A methionine in one of the target's helices stands out at this site, with side chains from both the first and third helices of the binder resting against it. The target is an mRNA interferase from a Gammaproteobacteria bacterium, and the binder is a 75-residue minibinder. All structures and changes in binding described here are computed predictions, not laboratory measurements.

Target sequence: MVENAISQQLDYGGIYLVRFDPAKGAEVGKQRPAIVLQSSSMLKAGVPTVLVCPLTSQMRPELEIIRVEIPSRDSLAQCSYAMVEHIRSISVRRITHRKLAQISQTEHSQLRDKVLIVMGFDV

Starting binder: GKKLSPEEKAKLYVKISKAYAKKNGLDYTDFLEELSDMFLPKKPKTEEEKRLAKAYFLAMTGAGNDEEIFEFFKQ

That methionine is M42, and its binder partners are A10, Y13 and M60. The binder's second helix runs along target strand residues R88 to S91, while F57 in its third helix sits among target L51, I87, R112, V115 and M119.

The first mutant combines P6I, E7L, T29L and A53M. Binder T29 rests against target S91, whereas P6 and E7 only graze target S41, and A53 grazes target M119. The modelled interaction becomes much weaker, with no reliable placement of the binder. Leucine may suit the polar S91 poorly, but its effect cannot be separated from the others.

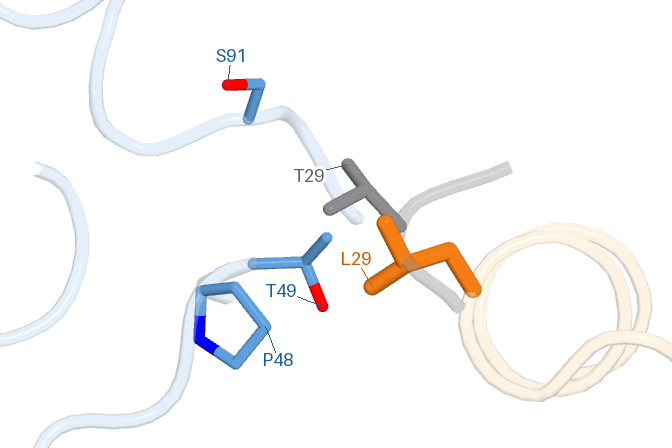
T29L near target P48, T49 and S91, with the old side chain gray, the new one orange and target residues blue. The close-ups each come from a single predicted structure, whose polar contacts are dashed; the text counts only contacts that most of the models share.

Next, the starting design receives P41F and G62P. P41, in helix 2, contacts target I87, V118 and M119; loop residue G62 brushes target S39. This pair weakens the modelled interaction. F41 lies against target R88 instead, and P62 meets target Y12 and S39, while binder M60 and T61 lose target L51 and L37, respectively. A rigid proline may disturb the residues just before it, or phenylalanine may fit poorly.

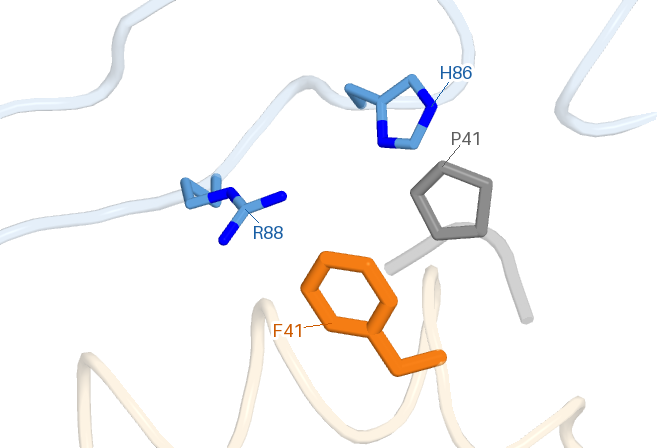
P41F beside target H86 and R88, with the old binder laid onto the new pose.

L58W and A59R enlarge two residues of helix 3. L58 has no steady partner, and A59 lightly touches target M42. The result is a much weaker modelled interaction and no dependable pose. Added bulk, or a charge beside the nonpolar methionine, could be responsible.

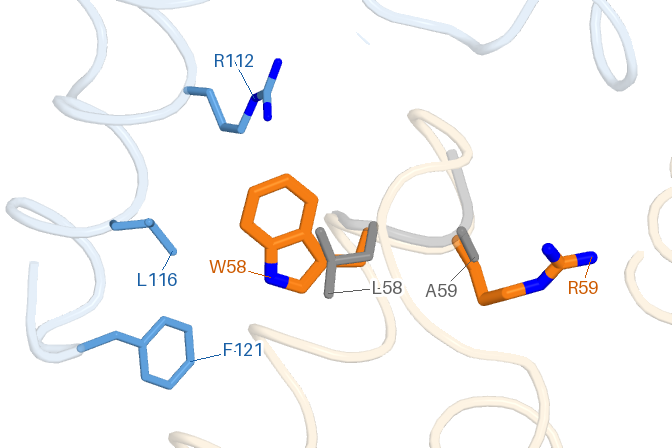
A59R and L58W, with target R112, L116 and F121.

Another mutant carries A10N, L32Y, E33Y and S36I. A10 contacts target S41 and M42, L32 contacts target P48 and T49, and E33 and S36 hydrogen-bond to the target backbone at S91 and S89. The modelled interaction weakens sharply, leaving the binder's position uncertain. Isoleucine lacks serine's hydroxyl, and the tyrosines may crowd the strand.

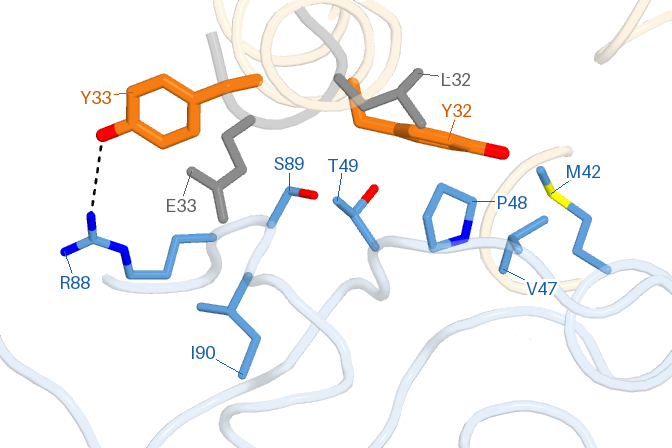
L32Y and E33Y, with target P48, T49, S89 and I90.

M60Y and T61N alter the end of helix 3. M60 lies against target M42 and L51 and shares a backbone hydrogen bond with target S39; T61 touches target L37. Here the modelled interaction is far weaker, and no convincing complex emerges. A rigid ring may not fit where flexible methionine does, and asparagine gives up threonine's methyl group.

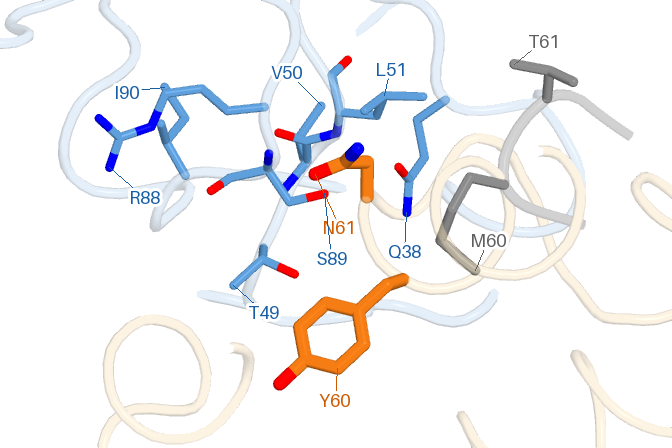
T61N and M60Y laid onto the earlier design's pose, with target Q38, T49, L51 and S89.

K42E reverses the charge of a binder loop residue that has no steady target contact. The modelled interaction gets stronger. E42 has no partner either, but binder L32 and T61 gain backbone hydrogen bonds to target S89 and Y12, and binder F39 meets target I87. No direct contact explains the gain, which may reflect longer-range electrostatics or a shifted loop. This mutant becomes the best design so far.

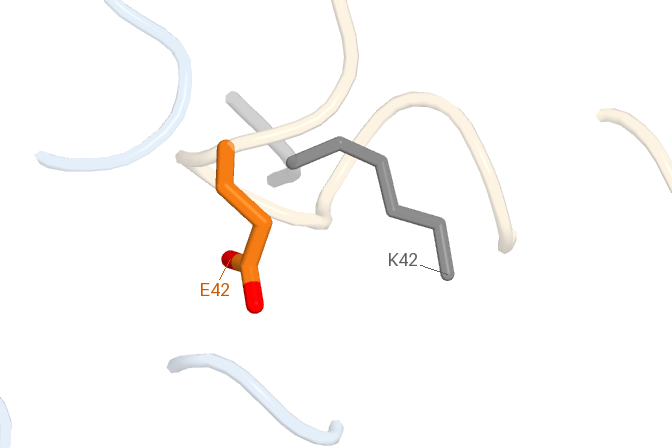
K42E, with the old binder laid onto the new pose and no target residue close enough to draw.

On that background come D37R and P41Q. D37 lacks a steady partner, and P41 now rests on target E85 and V118. Together they strengthen the modelled interaction, and both are kept. R37 forms a salt bridge with target E27, despite the like charges of target K24 and R88 nearby. Q41 hydrogen-bonds to the target backbone at E85 and I87, which proline's side chain cannot do. Either new polar link could account for the gain.

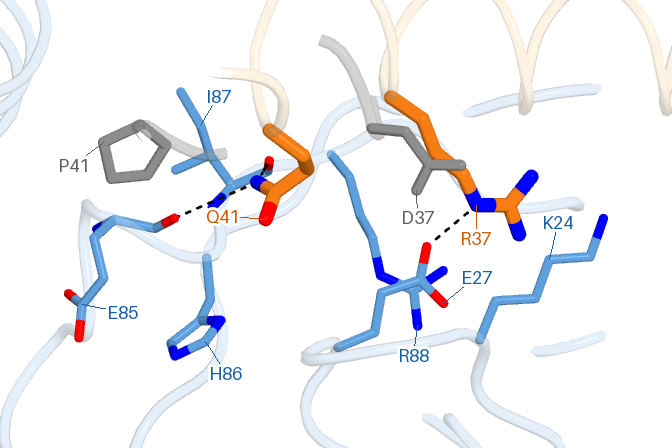
P41Q and D37R among target K24, E27, E85, I87 and R88, with the old binder laid onto the new pose.

F57Y adds a hydroxyl to the ring lying among target L51, I87, R112, V115 and M119, and A63E charges a loop residue with no steady partner. Relative to the best design so far, the modelled interaction is weaker. E63 gains a salt bridge with target R112, but Y57 keeps only L51 and V115 of its old partners while adding target F121. The likely cost is a polar group in a mostly nonpolar patch, though neither replacement is tested alone.

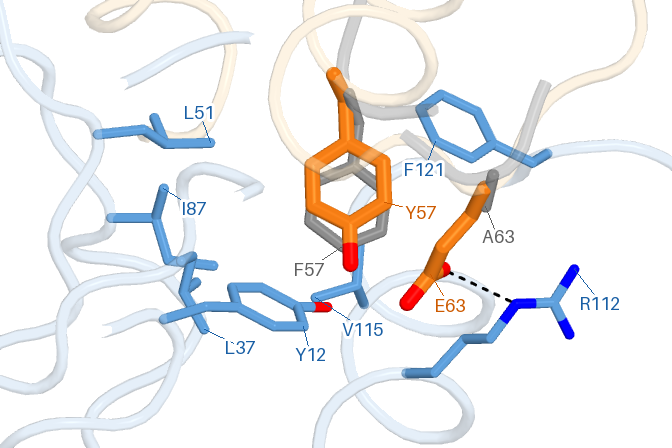
F57Y and A63E, with target L51, I87, R112, V115 and F121.

T29V and Q41S change the threonine against target S91 and the glutamine bonded to the backbone of target E85 and I87. The modelled interaction loses strength. V29 moves to target P48, and S41 has no steady contact, probably because serine is too short to reach.

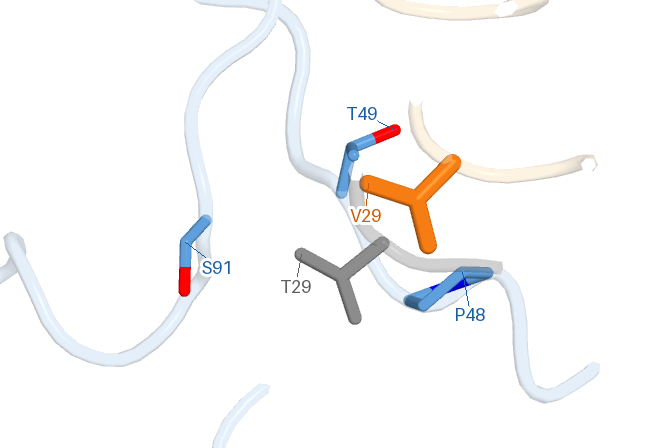
T29V in the double mutant, near target P48, T49 and S91.

T29V is then made alone in the best design so far, exchanging a hydroxyl for a methyl beside target S91. A much weaker modelled interaction follows. V29 contacts target P48 and T49, while binder L32 loses P48, suggesting that valine shifts helix 2 unfavorably. The contacts do not explain why the loss is milder when Q41S is also present.

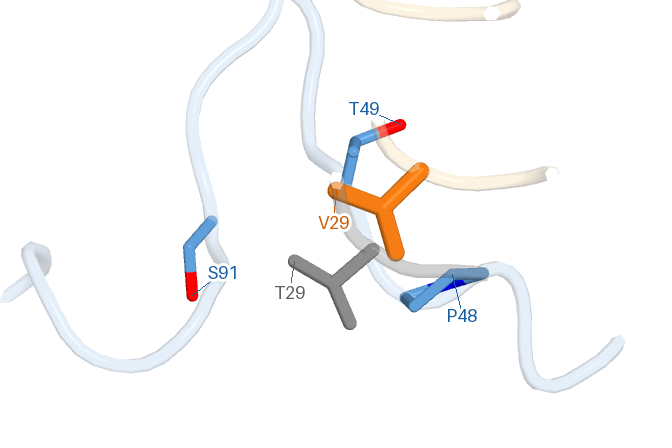
T29V alone, near target P48, T49 and S91.

E7R reverses a charge in helix 1, where the glutamate only skims target S41. The modelled interaction weakens greatly. R7 skims S41 just as before, while binder Y13, T29 and E33 lose their packing with target M42, S91 and I90. Those same losses accompany the distant F57Y and A63E pair, so they offer no specific explanation.

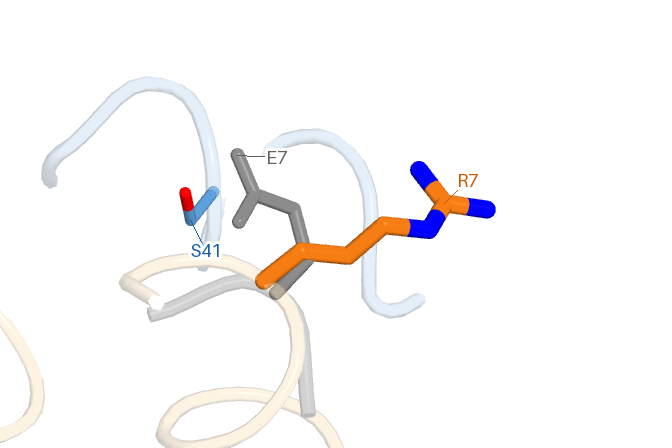
E7R beside target S41.

The next mutant joins A10P, Y13R, F39L and T61N. A10 and Y13 both touch target M42, F39 grazes target M119, and T61 contacts target L37. With these, the modelled interaction is much weaker and the binder has no settled position. Proline may break helix 1, and arginine is an unlikely partner for methionine. T61N again features in a large loss, but not in isolation.

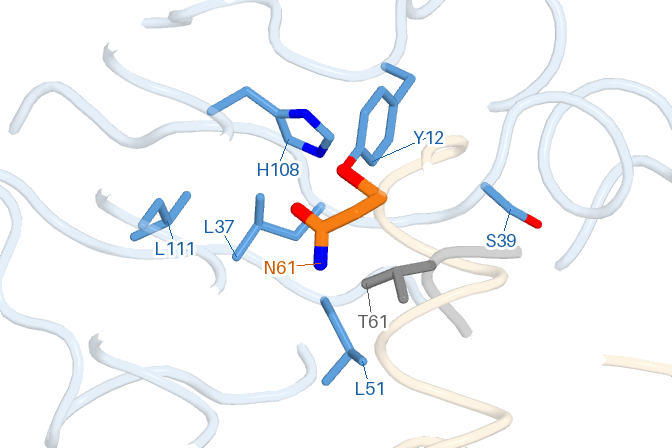
T61N, with target Y12, L37, S39 and L51.

A10G, S36M, R37I and T61E replace residues that contact target M42, S89, E27 and L37, respectively. The modelled interaction falls far below that of the best design so far, and no trustworthy pose remains. Plausible causes include the loss of serine's hydroxyl, the loss of the salt bridge, and a new charge beside a leucine.

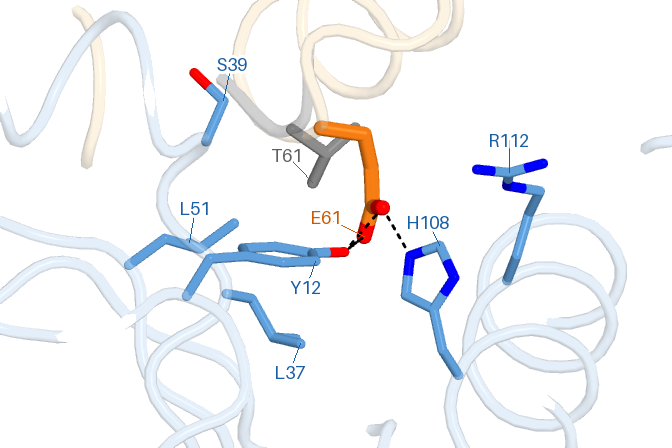
T61E, with target Y12, L37, H108 and R112.

T29E, E33D, Q41Y and F57R come together. T29 and E33 meet target S91, Q41 bonds to the target backbone, and F57 occupies the patch around target L51 and V115. This set makes the modelled interaction much weaker, and the complex cannot be placed with confidence. Arginine in the nonpolar patch is one suspect; the shorter reach of aspartate is another.

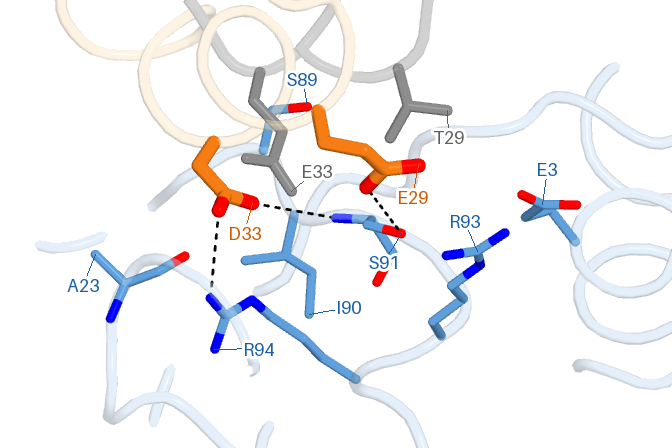
E33D and T29E, with target S89, I90, S91, R93 and R94.

L32R replaces the leucine lying against target P48 and T49. On its own, it greatly weakens the modelled interaction and leaves no reliable pose. A long, charged side chain probably cannot settle against the proline ring as leucine does. The earlier mutant containing L32Y also fits a need for a modestly sized nonpolar residue.

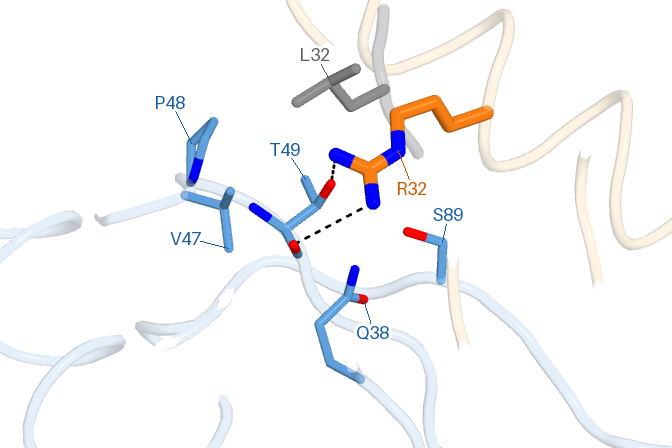
L32R near target V47, P48, T49 and S89.

R37Y puts an aromatic ring in place of the arginine that touches target K24 and pairs with target E27. The modelled interaction ends up much weaker. Y37 finds no steady partner, which suggests that arginine's charge and reach matter here, as the mutant containing R37I also hints.

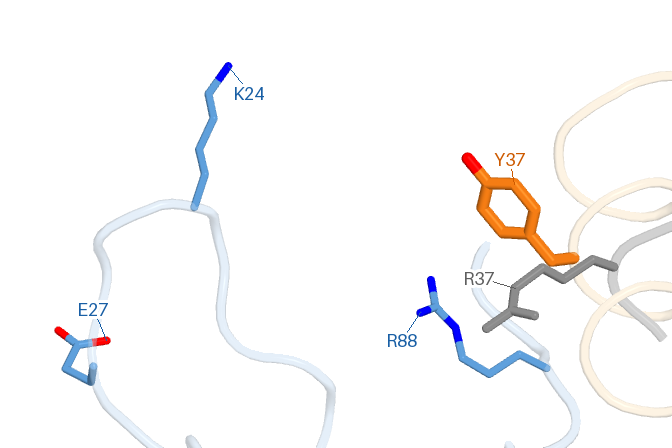
R37Y, with target K24, E27 and R88.

E48K, A55S, L58N and A63E change helix 3 and the following loop, all at positions without steady target contacts. The modelled interaction grows stronger, and all four are kept. N58 hydrogen-bonds to target R112, and E63 to target H108. Binder K50 and A53 also engage target G120 and M119, although some packing is lost, including that of binder T29 on target S91. K48 and S55 have no steady partners, so the new hydrogen bonds are the likelier cause. No single replacement can be credited, and A63E earlier accompanied F57Y in a loss.

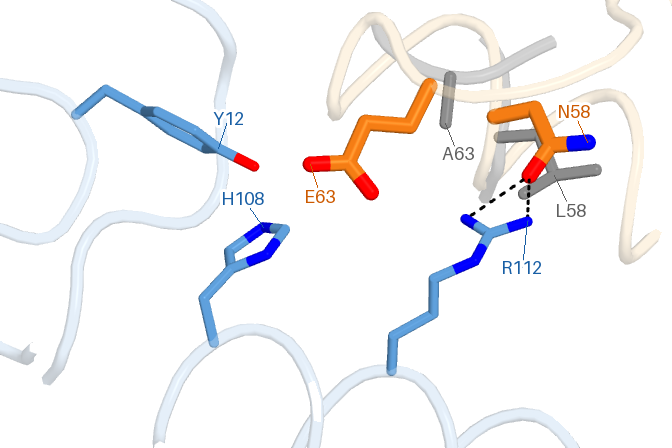
A63E and L58N, with target Y12, H108 and R112.

This mutant is the best design overall. It carries D37R, P41Q, K42E, E48K, A55S, L58N and A63E, its interface is confidently predicted, and its modelled interaction is much stronger than that of the starting design.

Final binder: GKKLSPEEKAKLYVKISKAYAKKNGLDYTDFLEELSRMFLQEKPKTEKEKRLAKSYFNAMTGEGNDEEIFEFFKQ

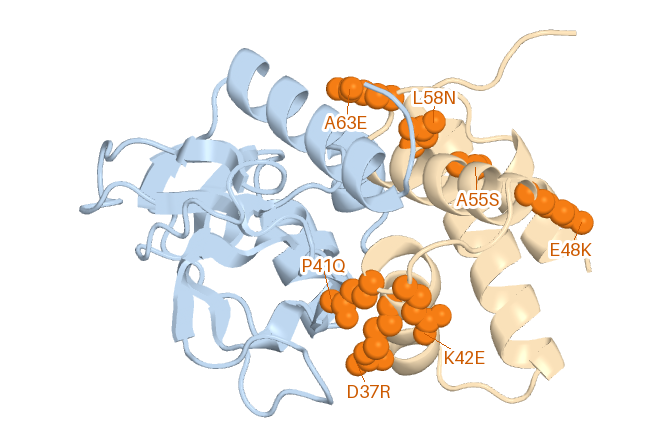
The whole final complex, with the target pale blue, the binder pale orange and side chains that differ from the start shown as orange spheres.

For this target, the predictions favor a nonpolar center: binder F57 against target L51, V115 and M119, binder M60 against target M42 and L51, and binder L32 against target P48 and T49. Binder A10 and Y13 complete the cover over M42.

Around that center, they favor polar side chains that reach specific partners. Binder E33, S36 and Q41 bond to the target backbone at S91, S89 and I87, while binder R37, N58 and E63 meet target E27, R112 and H108. Glutamate is preferred over the basic residues compared at binder positions 7 and 42, for reasons the contacts leave open.

The changes most clearly disfavored in the binder are arginine at 7 or 32, valine at 29 and tyrosine at 37. Evidence from combined replacements also argues against polar or charged groups at 57, a bulky ring at 60, and replacing T61.